Student: A lone tyrosine sits in a loop beside an acidic helix on adrenal ferredoxin, our target. How does a nanobody fit that site? The target sequence is: SSSEDKITVHFINRDGEKLTAKGKIGDSLLDVVVENNLDIDGFGACEGTLACSTCHLIFEDHVYEKLDVITDEENDMLDLAYGLTDRSRLGCQICLSKWMDNMTVRVPEAVADARQSVDVGKNS

The starting nanobody is: QVQLQESGGGLVQAGGSLRLSCAASGSTSNIKIMGWYRQAPGKQRELVAHSSRRGRTKYADSVKGRFTISRDNAKNTVYLQMNSLKPEDTAVYYCNAISVYETGELIHYWGQGTQVTVSS

Modelled complex:
């Protein structure tokens, strides 16, 4: 029924593992990660307040094309996202709609030991 | 470490133009934002303009329409074209770069500053 409409979202984690979760229509992708306790390290540190970019997700082309127009505030924070692509959005700003059922989103890959390396461009 | 080298400052009469340049060297691959701040004597440092790697720009209201920021990502260089200069534009102009790491960590780098003086 409409009161229990849920869709399925697949998250491809940094190690390539597929995490499948259900979320209610209207929930953000951050809500999905938090409510399902998905093991995505460091995700959503600012709790959706647009004070960080740790909810950065990469979308399939056909999904990205249908997303609501990005706001300047989200774009400003997204410009600071590590691993930014042309299909990137902040997951806390993307709320589930029925057409998104079974979509796949990817967590940006991390550069190992960036702080310990200090020398960017060596093993990054 | 990122090092920033400004150039192009100087003395100019009101209504004139100057072009500032700032080249980044060192560990430049993670630089996301480059831009310019300025500080007049007795005032707080204020944003003038900045540009993201994707080319999105922001300007202080006081300079919109007169200043243009541009960026050459291949050279890690940002430029500030300053037209229709006014005495109130007199300040030390500082280049700024923001690098972002995988954890979301932000590091700000600053240049030494270049003096811009606009005489009436």
């Amino acid at each position: 029924s409409s009161s229990e409409d849920k869709i399925t979202v697949h998250f491809i984690n940094r190690d390539g593992e597929k995490l499948t979760a259900k979320g209610k229509i209207g929930d953000s992708l951050l809500d999905v990660v938090v409510e399902n306790n998905l093991d995505i390290d460091g995700f959503g540190a600012c709790e959706g307040t647009l004070a960080c970019s740790t909810c950065h997700l990469i979308f399939e082309d056909h999904v990205y094309e249908k997303l609501d127009v990005i706001t300047d505030e989200e774009n400003d924070m997204l410009d600071l996202a590590y691993g930014l692509t042309d299909r990137s959005r902040l997951g806390c700003q993307i709320c589930l709609s029925k057409w998104m059922d079974n979509m796949t989103v990817r967590v940006p890959e991390a550069v190992a030991d960036a702080r310990q390396s200090v020398d960017v461009g060596k093993n990054s | 470490q990122v090092q920033l080298q400004e150039s192009g400052g100087g003395l100019v009469q009101a209504g004139g133009s100057l072009r500032l340049s700032c080249a980044a060297s060192g560990s430049t691959s993670n630089i996301k934002i480059m831009g310019w701040y300025r500080q007049a004597p007795g005032k707080q440092r204020e944003l003038v303009a900045h540009s993201s790697r994707r080319g999105r720009t922001k300007y202080a209201d006081s300079v919109k329409g007169r200043f243009t920021i541009s960026r050459d990502n291949a050279k890690n260089t940002v430029y500030l074209q300053m037209n229709s200069l006014k005495p109130e534009d007199t300040a030390v102009y500082y280049c700024n770069a923001i690098s972002v790491y995988e954890t979301g960590e932000l590091i700000h780098y600053w240049g030494q500053g270049t003096q811009v003086t606009v005489s009436s």

Tutor: Every structure and binding effect here is a model's prediction, not an experimental finding. Numbering runs sequentially along each chain, rather than by an antibody scheme.

That tyrosine is the target's Tyr82, and the binder's Glu102 rests against it. In the binder's CDR2 loop, Arg54, Arg56 and Lys58 form salt bridges with the helix's Asp72, Asp76 and Asp79, while Ser52 hydrogen-bonds to Asp79. The binder's Ile33, Val100 and Leu106 gather around the target's Leu80.

Each variant is compared with the template, the best design so far. Substituted residues are always the binder's, and the partners they contact are the target's.

Student: What do Tyr101→Gly and Glu105→Gly do in CDR3?

Tutor: Predicted binding is reduced. Tyr101 only grazes Tyr82 and Glu105 has no stable partner, yet the variant cannot be placed on the target with confidence. The contacts don't explain this, though glycines may make the loop too flexible.

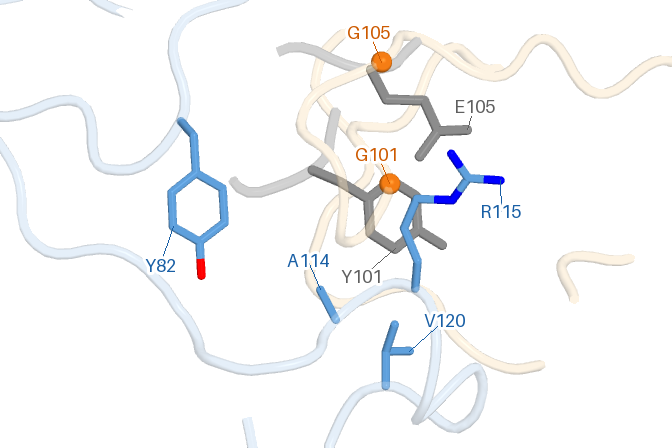
Tyr101→Gly and Glu105→Gly overlaid on the template's pose near Tyr82 and Arg115, with old side chains gray, new ones orange and target residues blue. Only one of the repeated predictions is pictured each time, with dashes for its possible hydrogen bonds; the text follows the consensus of the predictions, so the two can differ.

Student: And Arg53→Ile in CDR2 with Glu102→Ile in CDR3?

Tutor: This variant is predicted to bind better and becomes the template. Arg53 has no stable partner, whereas Ile53 brushes Leu84. Ile102 keeps the glutamate's contact with Tyr82 and adds Ala110. A nonpolar side chain plausibly suits that ring and methyl group, although either substitution could supply the gain.

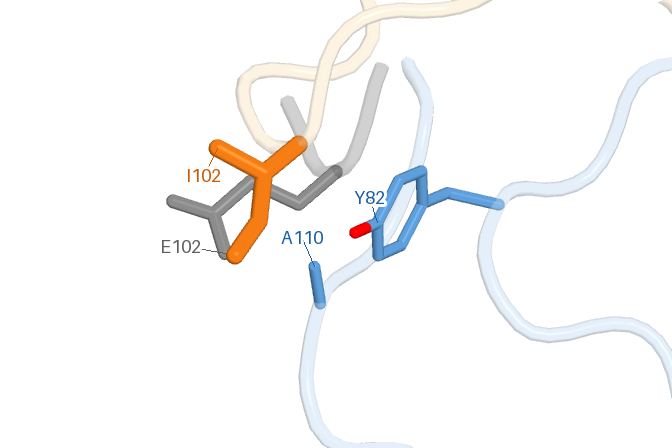
Glu102→Ile beside the target's Tyr82 and Ala110.

Student: What about Thr103→Gly and Leu106→Met, both in CDR3?

Tutor: They reduce predicted binding. Position 103 trades a light touch on Val111 for one on Thr54. Leu106 lies against Leu80 and Ser117, but methionine keeps only Leu80. The binder also shifts, and its Val100 leaves Tyr82, so looser packing may be responsible.

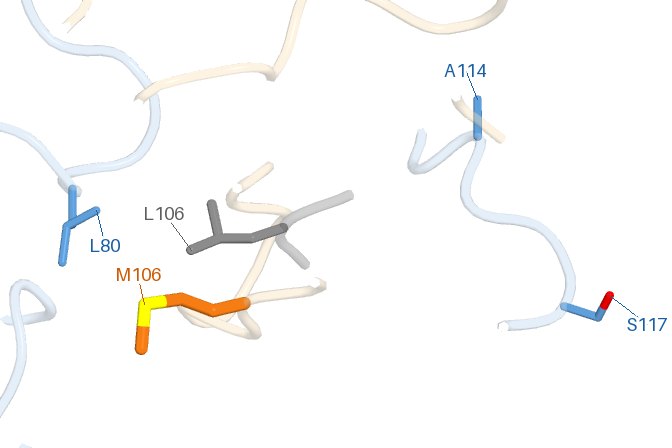
Leu106→Met with the target's Leu80, Ala114 and Ser117.

Student: Suppose we pair Thr103→Ser with Gly104→Glu.

Tutor: The pair is predicted to bind worse. Ser103 loses the threonine's faint contact with Val111. Gly104 skims Ala112 and Asp113, whereas Glu104 hydrogen-bonds to the target's Ser53 and leans on its Thr54. The binder moves, and its Arg56 gains a hydrogen bond to the Asn75 backbone. These added contacts leave the decline unexplained.

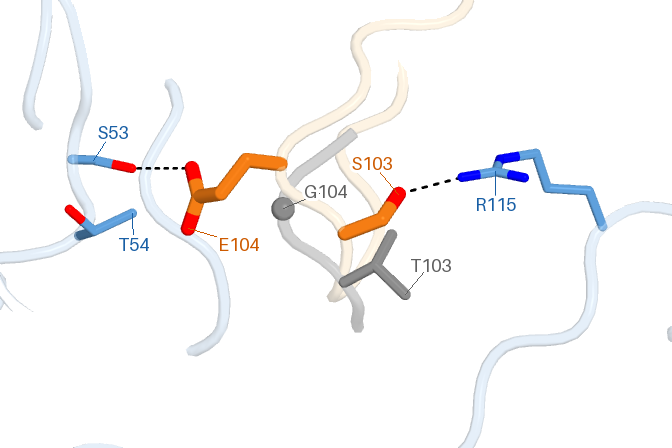
Gly104→Glu and Thr103→Ser near the target's Ser53, Thr54 and Arg115.

Student: How do Arg56→His and Ile102→Val fare?

Tutor: Predicted binding is greatly reduced, and no reliable placement emerges. In the template, Arg56 pairs with Asp72, Asp76 and Asp79 and rests on Asn75, while Ile102 covers Tyr82 and Ala110. Histidine is shorter and mostly neutral, probably a poor match for clustered carboxylates. The smaller valine may also contribute.

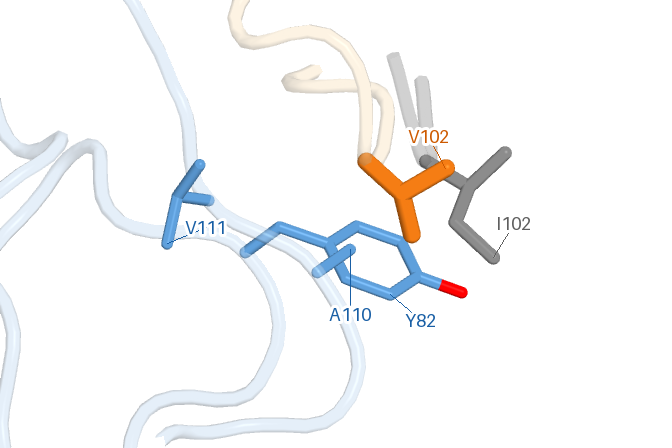
Ile102→Val overlaid on the template's pose by the target's Tyr82, Ala110 and Val111.

Student: What happens with Lys32→Met in CDR1 and Tyr101→Leu?

Tutor: Predicted binding is improved, and both enter the template. Lys32 contacts Leu80 and hydrogen-bonds to the Ala81 backbone. In a shifted pose, Met32 gives up that bond but nestles against Asp79, Leu80 and Leu84. An uncharged, flexible chain seems well suited to those leucines. Leu101 only grazes Tyr82, as the tyrosine does, though its share cannot be separated out.

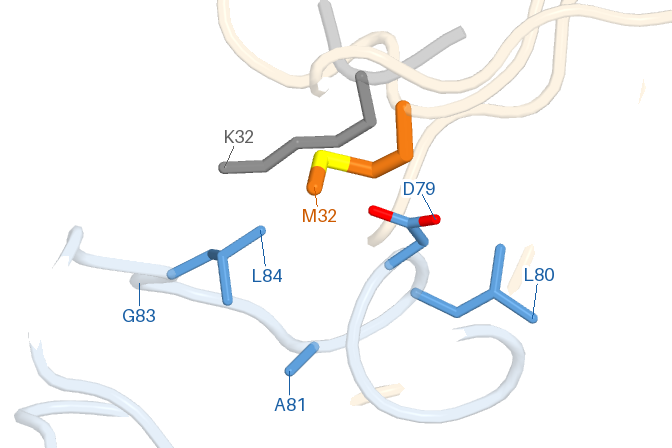
Lys32→Met among the target's Asp79, Leu80, Ala81 and Leu84.

Student: And Ile102→Glu together with Glu105→Arg?

Tutor: That variant is predicted to bind worse. Ile102 now reaches Tyr82, Ala110 and Val111, and glutamate retains just Tyr82. Arg105 brushes Gln116, where Glu105 has no lasting contact. The loss fits the idea that the patch around position 102 prefers hydrocarbon to charge.

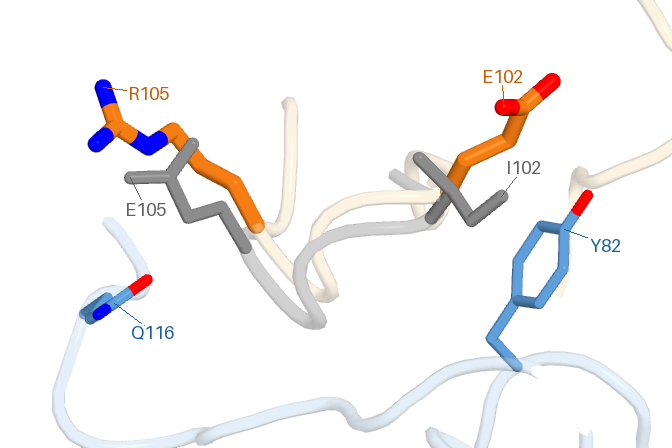
Ile102→Glu and Glu105→Arg with the target's Tyr82 and Gln116.

Student: What of Ser29→Ala in CDR1 and His108→Pro in CDR3?

Tutor: Predicted binding is greatly improved, making this the template. Neither original residue holds the target, and neither does Pro108. Ala29, however, sits against Asp113 and forms a backbone-to-backbone hydrogen bond with Ala114.

The binder shifts so that CDR1 engages this stretch of the target's tail. Its Thr28 bonds to Arg115, its Asn30 bonds to the Ala112 backbone, and its Met32 reaches Ala114. In exchange, its Arg56 releases Asp72 and its Ile102 leaves Val111. Alanine may allow a close backbone approach, while proline may help indirectly by shaping CDR3.

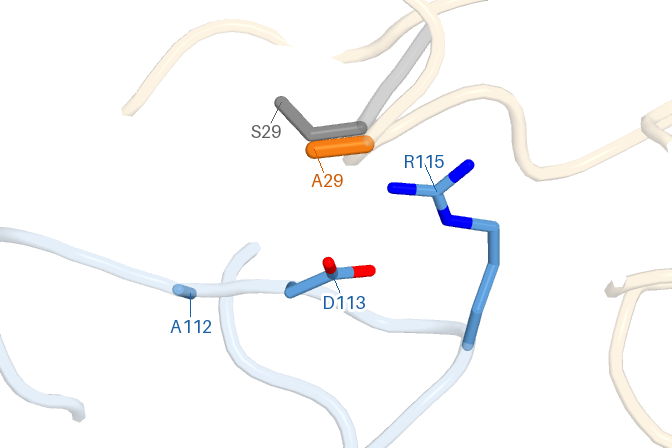
Ser29→Ala beside the target's Ala112, Asp113 and Arg115.

Student: How about Ala29→Phe with Ile102→Pro?

Tutor: It is predicted to bind much worse. Phe29 keeps neither Asp113 nor Ala114, and as the binder shifts, its Thr28, Asn30 and Met32 also release the tail. Pro102 contacts Tyr82 and Val111, where isoleucine contacts Arg14, Tyr82 and Ala110. The phenyl ring may be too bulky for a close approach, but proline could also distort CDR3.

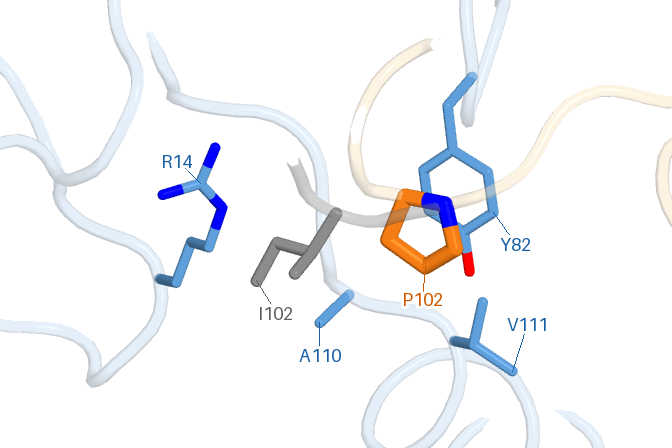
Ile102→Pro with the target's Arg14, Tyr82, Ala110 and Val111.

Student: And Ala29→Ile with Arg56→Gln?

Tutor: Predicted binding falls sharply, and the binder docks differently. Ile29 loses the alanine's hold on Asp113 and Ala114. Arg56 bonds to the Asn75 backbone and pairs with Asp76 and Asp79, whereas neutral Gln56 merely brushes Asn37. Both added bulk and lost charge are plausible causes.

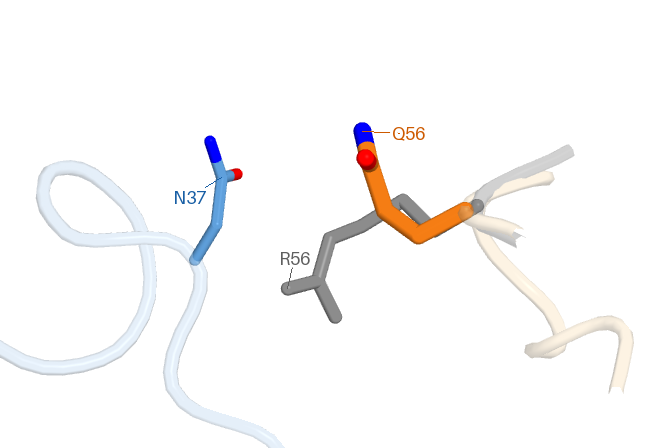
Arg56→Gln near the target's Asn37.

Student: What do Thr28→Ser and Leu106→Trp give?

Tutor: A large reduction in predicted binding. Ser28 lacks the threonine's hydrogen bond to Arg115. Trp106 keeps the leucine's contact with Leu80, bonds to its backbone, and also reaches Cys52 and Met77. But the pose moves, and the binder's Ala29 and Asn30 lose their bonds to the tail. The large ring may gain local contacts at CDR1's expense.

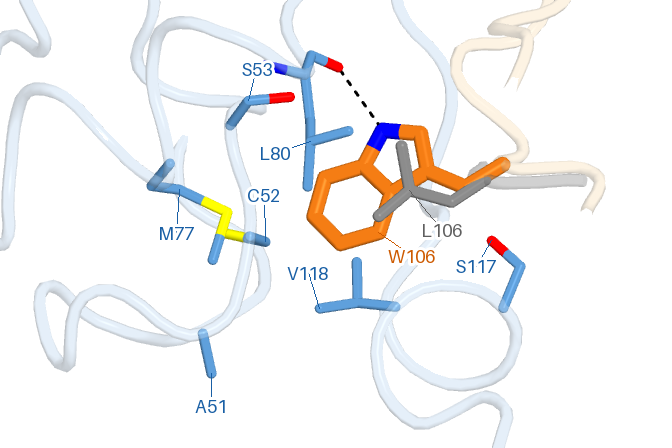
Leu106→Trp near the target's Cys52, Met77 and Leu80.

Student: Consider Asn30→Ser and Ile33→Glu, both in CDR1.

Tutor: These are predicted to bind far worse. Asn30 rests on Tyr82 and bonds to the Ala112 backbone, while the shorter serine does neither. Glu33 still contacts Leu80, as isoleucine does, but brings a negative charge close to Asp79, which probably repels it. The binder shifts, and its Thr28 and Ala29 leave the tail.

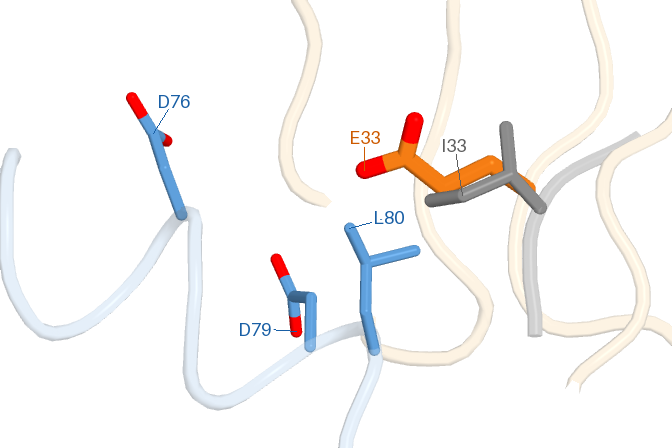
Ile33→Glu beside the target's Asp76, Asp79 and Leu80.

Student: What about Met32→Gln with Leu101→Tyr?

Tutor: Predicted binding is strongly reduced. Position 101 skims Tyr82 either way. Gln32 keeps Leu80 and hydrogen-bonds to the backbones of Asp79 and Ala81, but loses the methionine's packing with Leu84 and Ala114. The binder's Thr28 and Ala29 detach as the pose shifts. Like lysine, glutamine finds polar partners here, yet nonpolar packing appears more valuable.

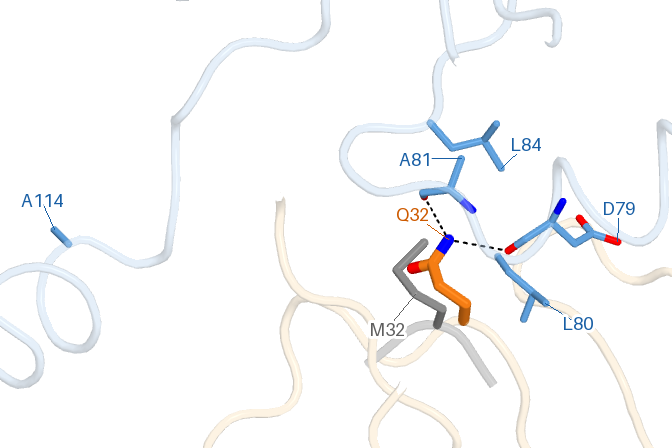
Met32→Gln among the target's Asp79, Leu80, Ala81, Leu84 and Ala114.

Student: And Arg54→Ile with Arg56→Trp in CDR2?

Tutor: The variant is predicted to bind much worse, with no trustworthy pose. Arg54 pairs with Asp79, bonds to the side chain and backbone of Asn75, and lies along Leu78, Leu84 and Val118. Arg56 engages Asn75, Asp76 and Asp79. Hydrophobic replacements offer no salt bridges, which probably leaves the acidic helix poorly matched.

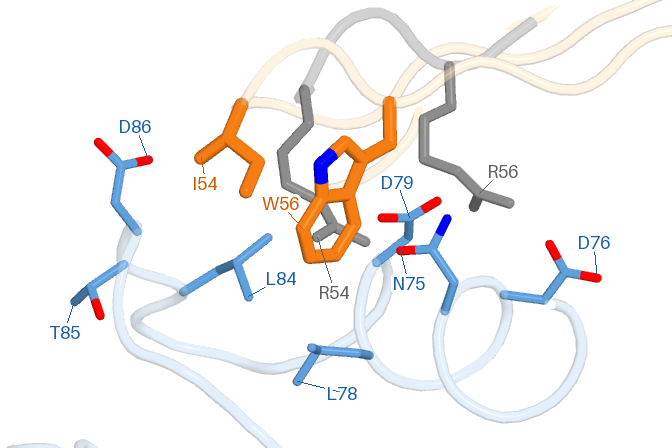
Arg54→Ile and Arg56→Trp by the target's Asn75, Asp76, Leu78, Asp79 and Leu84.

Student: How do Ile53→Phe and Leu106→Tyr compare?

Tutor: They reduce predicted binding substantially. Phe53 keeps the isoleucine's contacts with Ala114 and Arg115 and adds Val118, while Tyr106 stays on Leu80. The binder's Arg56 loses its bond to the Asn75 backbone, but that hardly explains so large a decline.

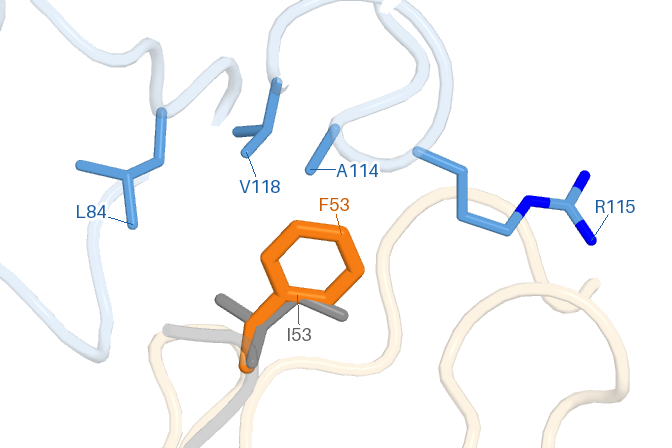
Ile53→Phe with the target's Leu84, Ala114, Arg115 and Val118.

Student: What happens with Ile53→Arg and Val100→Gly?

Tutor: Predicted binding drops steeply. Arg53 leaves Ala114 and Arg115 to lie on Leu84 and bond to the Asp79 and Ala81 backbones. Gly100 only grazes Tyr82, which valine packs against. The binder shifts, and its Thr28 and Ala29 release the tail. Losing nonpolar support at either position could be responsible.

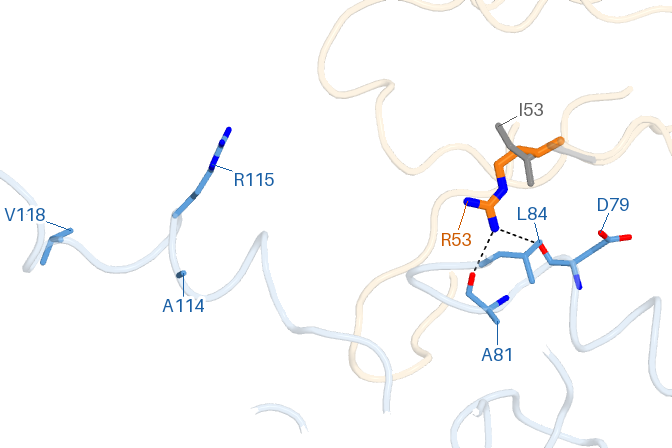
Ile53→Arg with the target's Asp79, Ala81, Leu84, Ala114 and Arg115.

Student: And Thr28→Asp with Arg56→Gly?

Tutor: This pair is predicted to bind far worse. Despite its complementary charge, Asp28 fails to keep the threonine's bond to Arg115. Gly56 loses the arginine's hold on Asn75, Asp76 and Asp79. The binder's Ile53 and framework Asn76 also part from Arg115, so both the helix and the tail seem less well held.

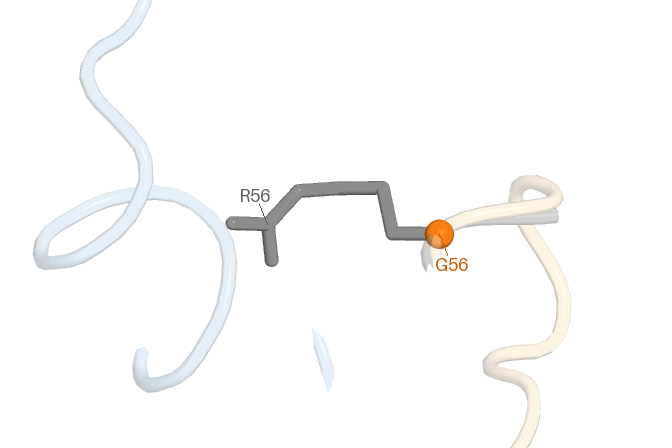
Arg56→Gly, with no target residue close enough to be drawn.

Student: Which design comes out best overall?

Tutor: The template carrying Ser29→Ala, Lys32→Met, Arg53→Ile, Tyr101→Leu, Glu102→Ile and His108→Pro. It is predicted to bind far better than the starting nanobody, with a confidently modelled interface. Its sequence is: QVQLQESGGGLVQAGGSLRLSCAASGSTANIMIMGWYRQAPGKQRELVAHSSIRGRTKYADSVKGRFTISRDNAKNTVYLQMNSLKPEDTAVYYCNAISVLITGELIPYWGQGTQVTVSS

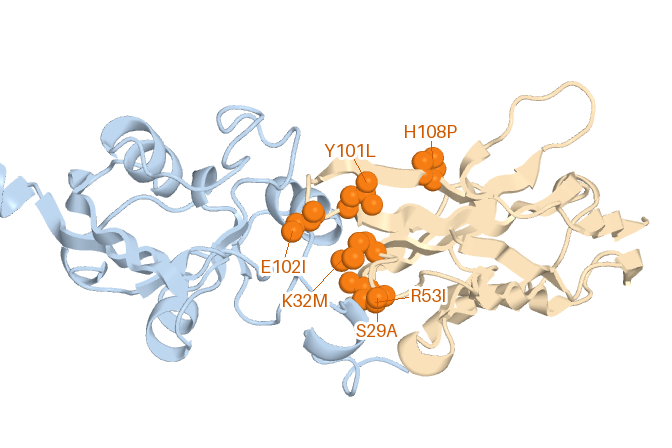
The final complex, with the target pale blue, the binder pale orange and side chains that differ from the start as orange spheres.

Student: So what does this target want from a binder?

Tutor: The substitutions come in pairs, so individual preferences are inferences. At the acidic helix, the predictions favor long, positive side chains: the binder's Arg54, Arg56 and Lys58 facing Asp76 and Asp79, supported by its Ser52.

Across the target's Leu80, Tyr82, Leu84, Ala110 and Ala114, they favor medium-sized nonpolar residues: the binder's Met32, Ile33, Ile53, Val100, Ile102 and Leu106. Along the tail from Ala112 to Arg115, they favor a close-fitting CDR1, with small Ala29 between the hydrogen-bonding Thr28 and Asn30.

They argue against removing the arginine at binder position 56, placing negative charge near the target's Asp79, or adding glycines to CDR3. They also disfavor bulk at binder position 29, polar residues at 32, and aromatic rings at 53 or 106. An extra local contact seems a poor trade when it pulls CDR1 away from the target's tail.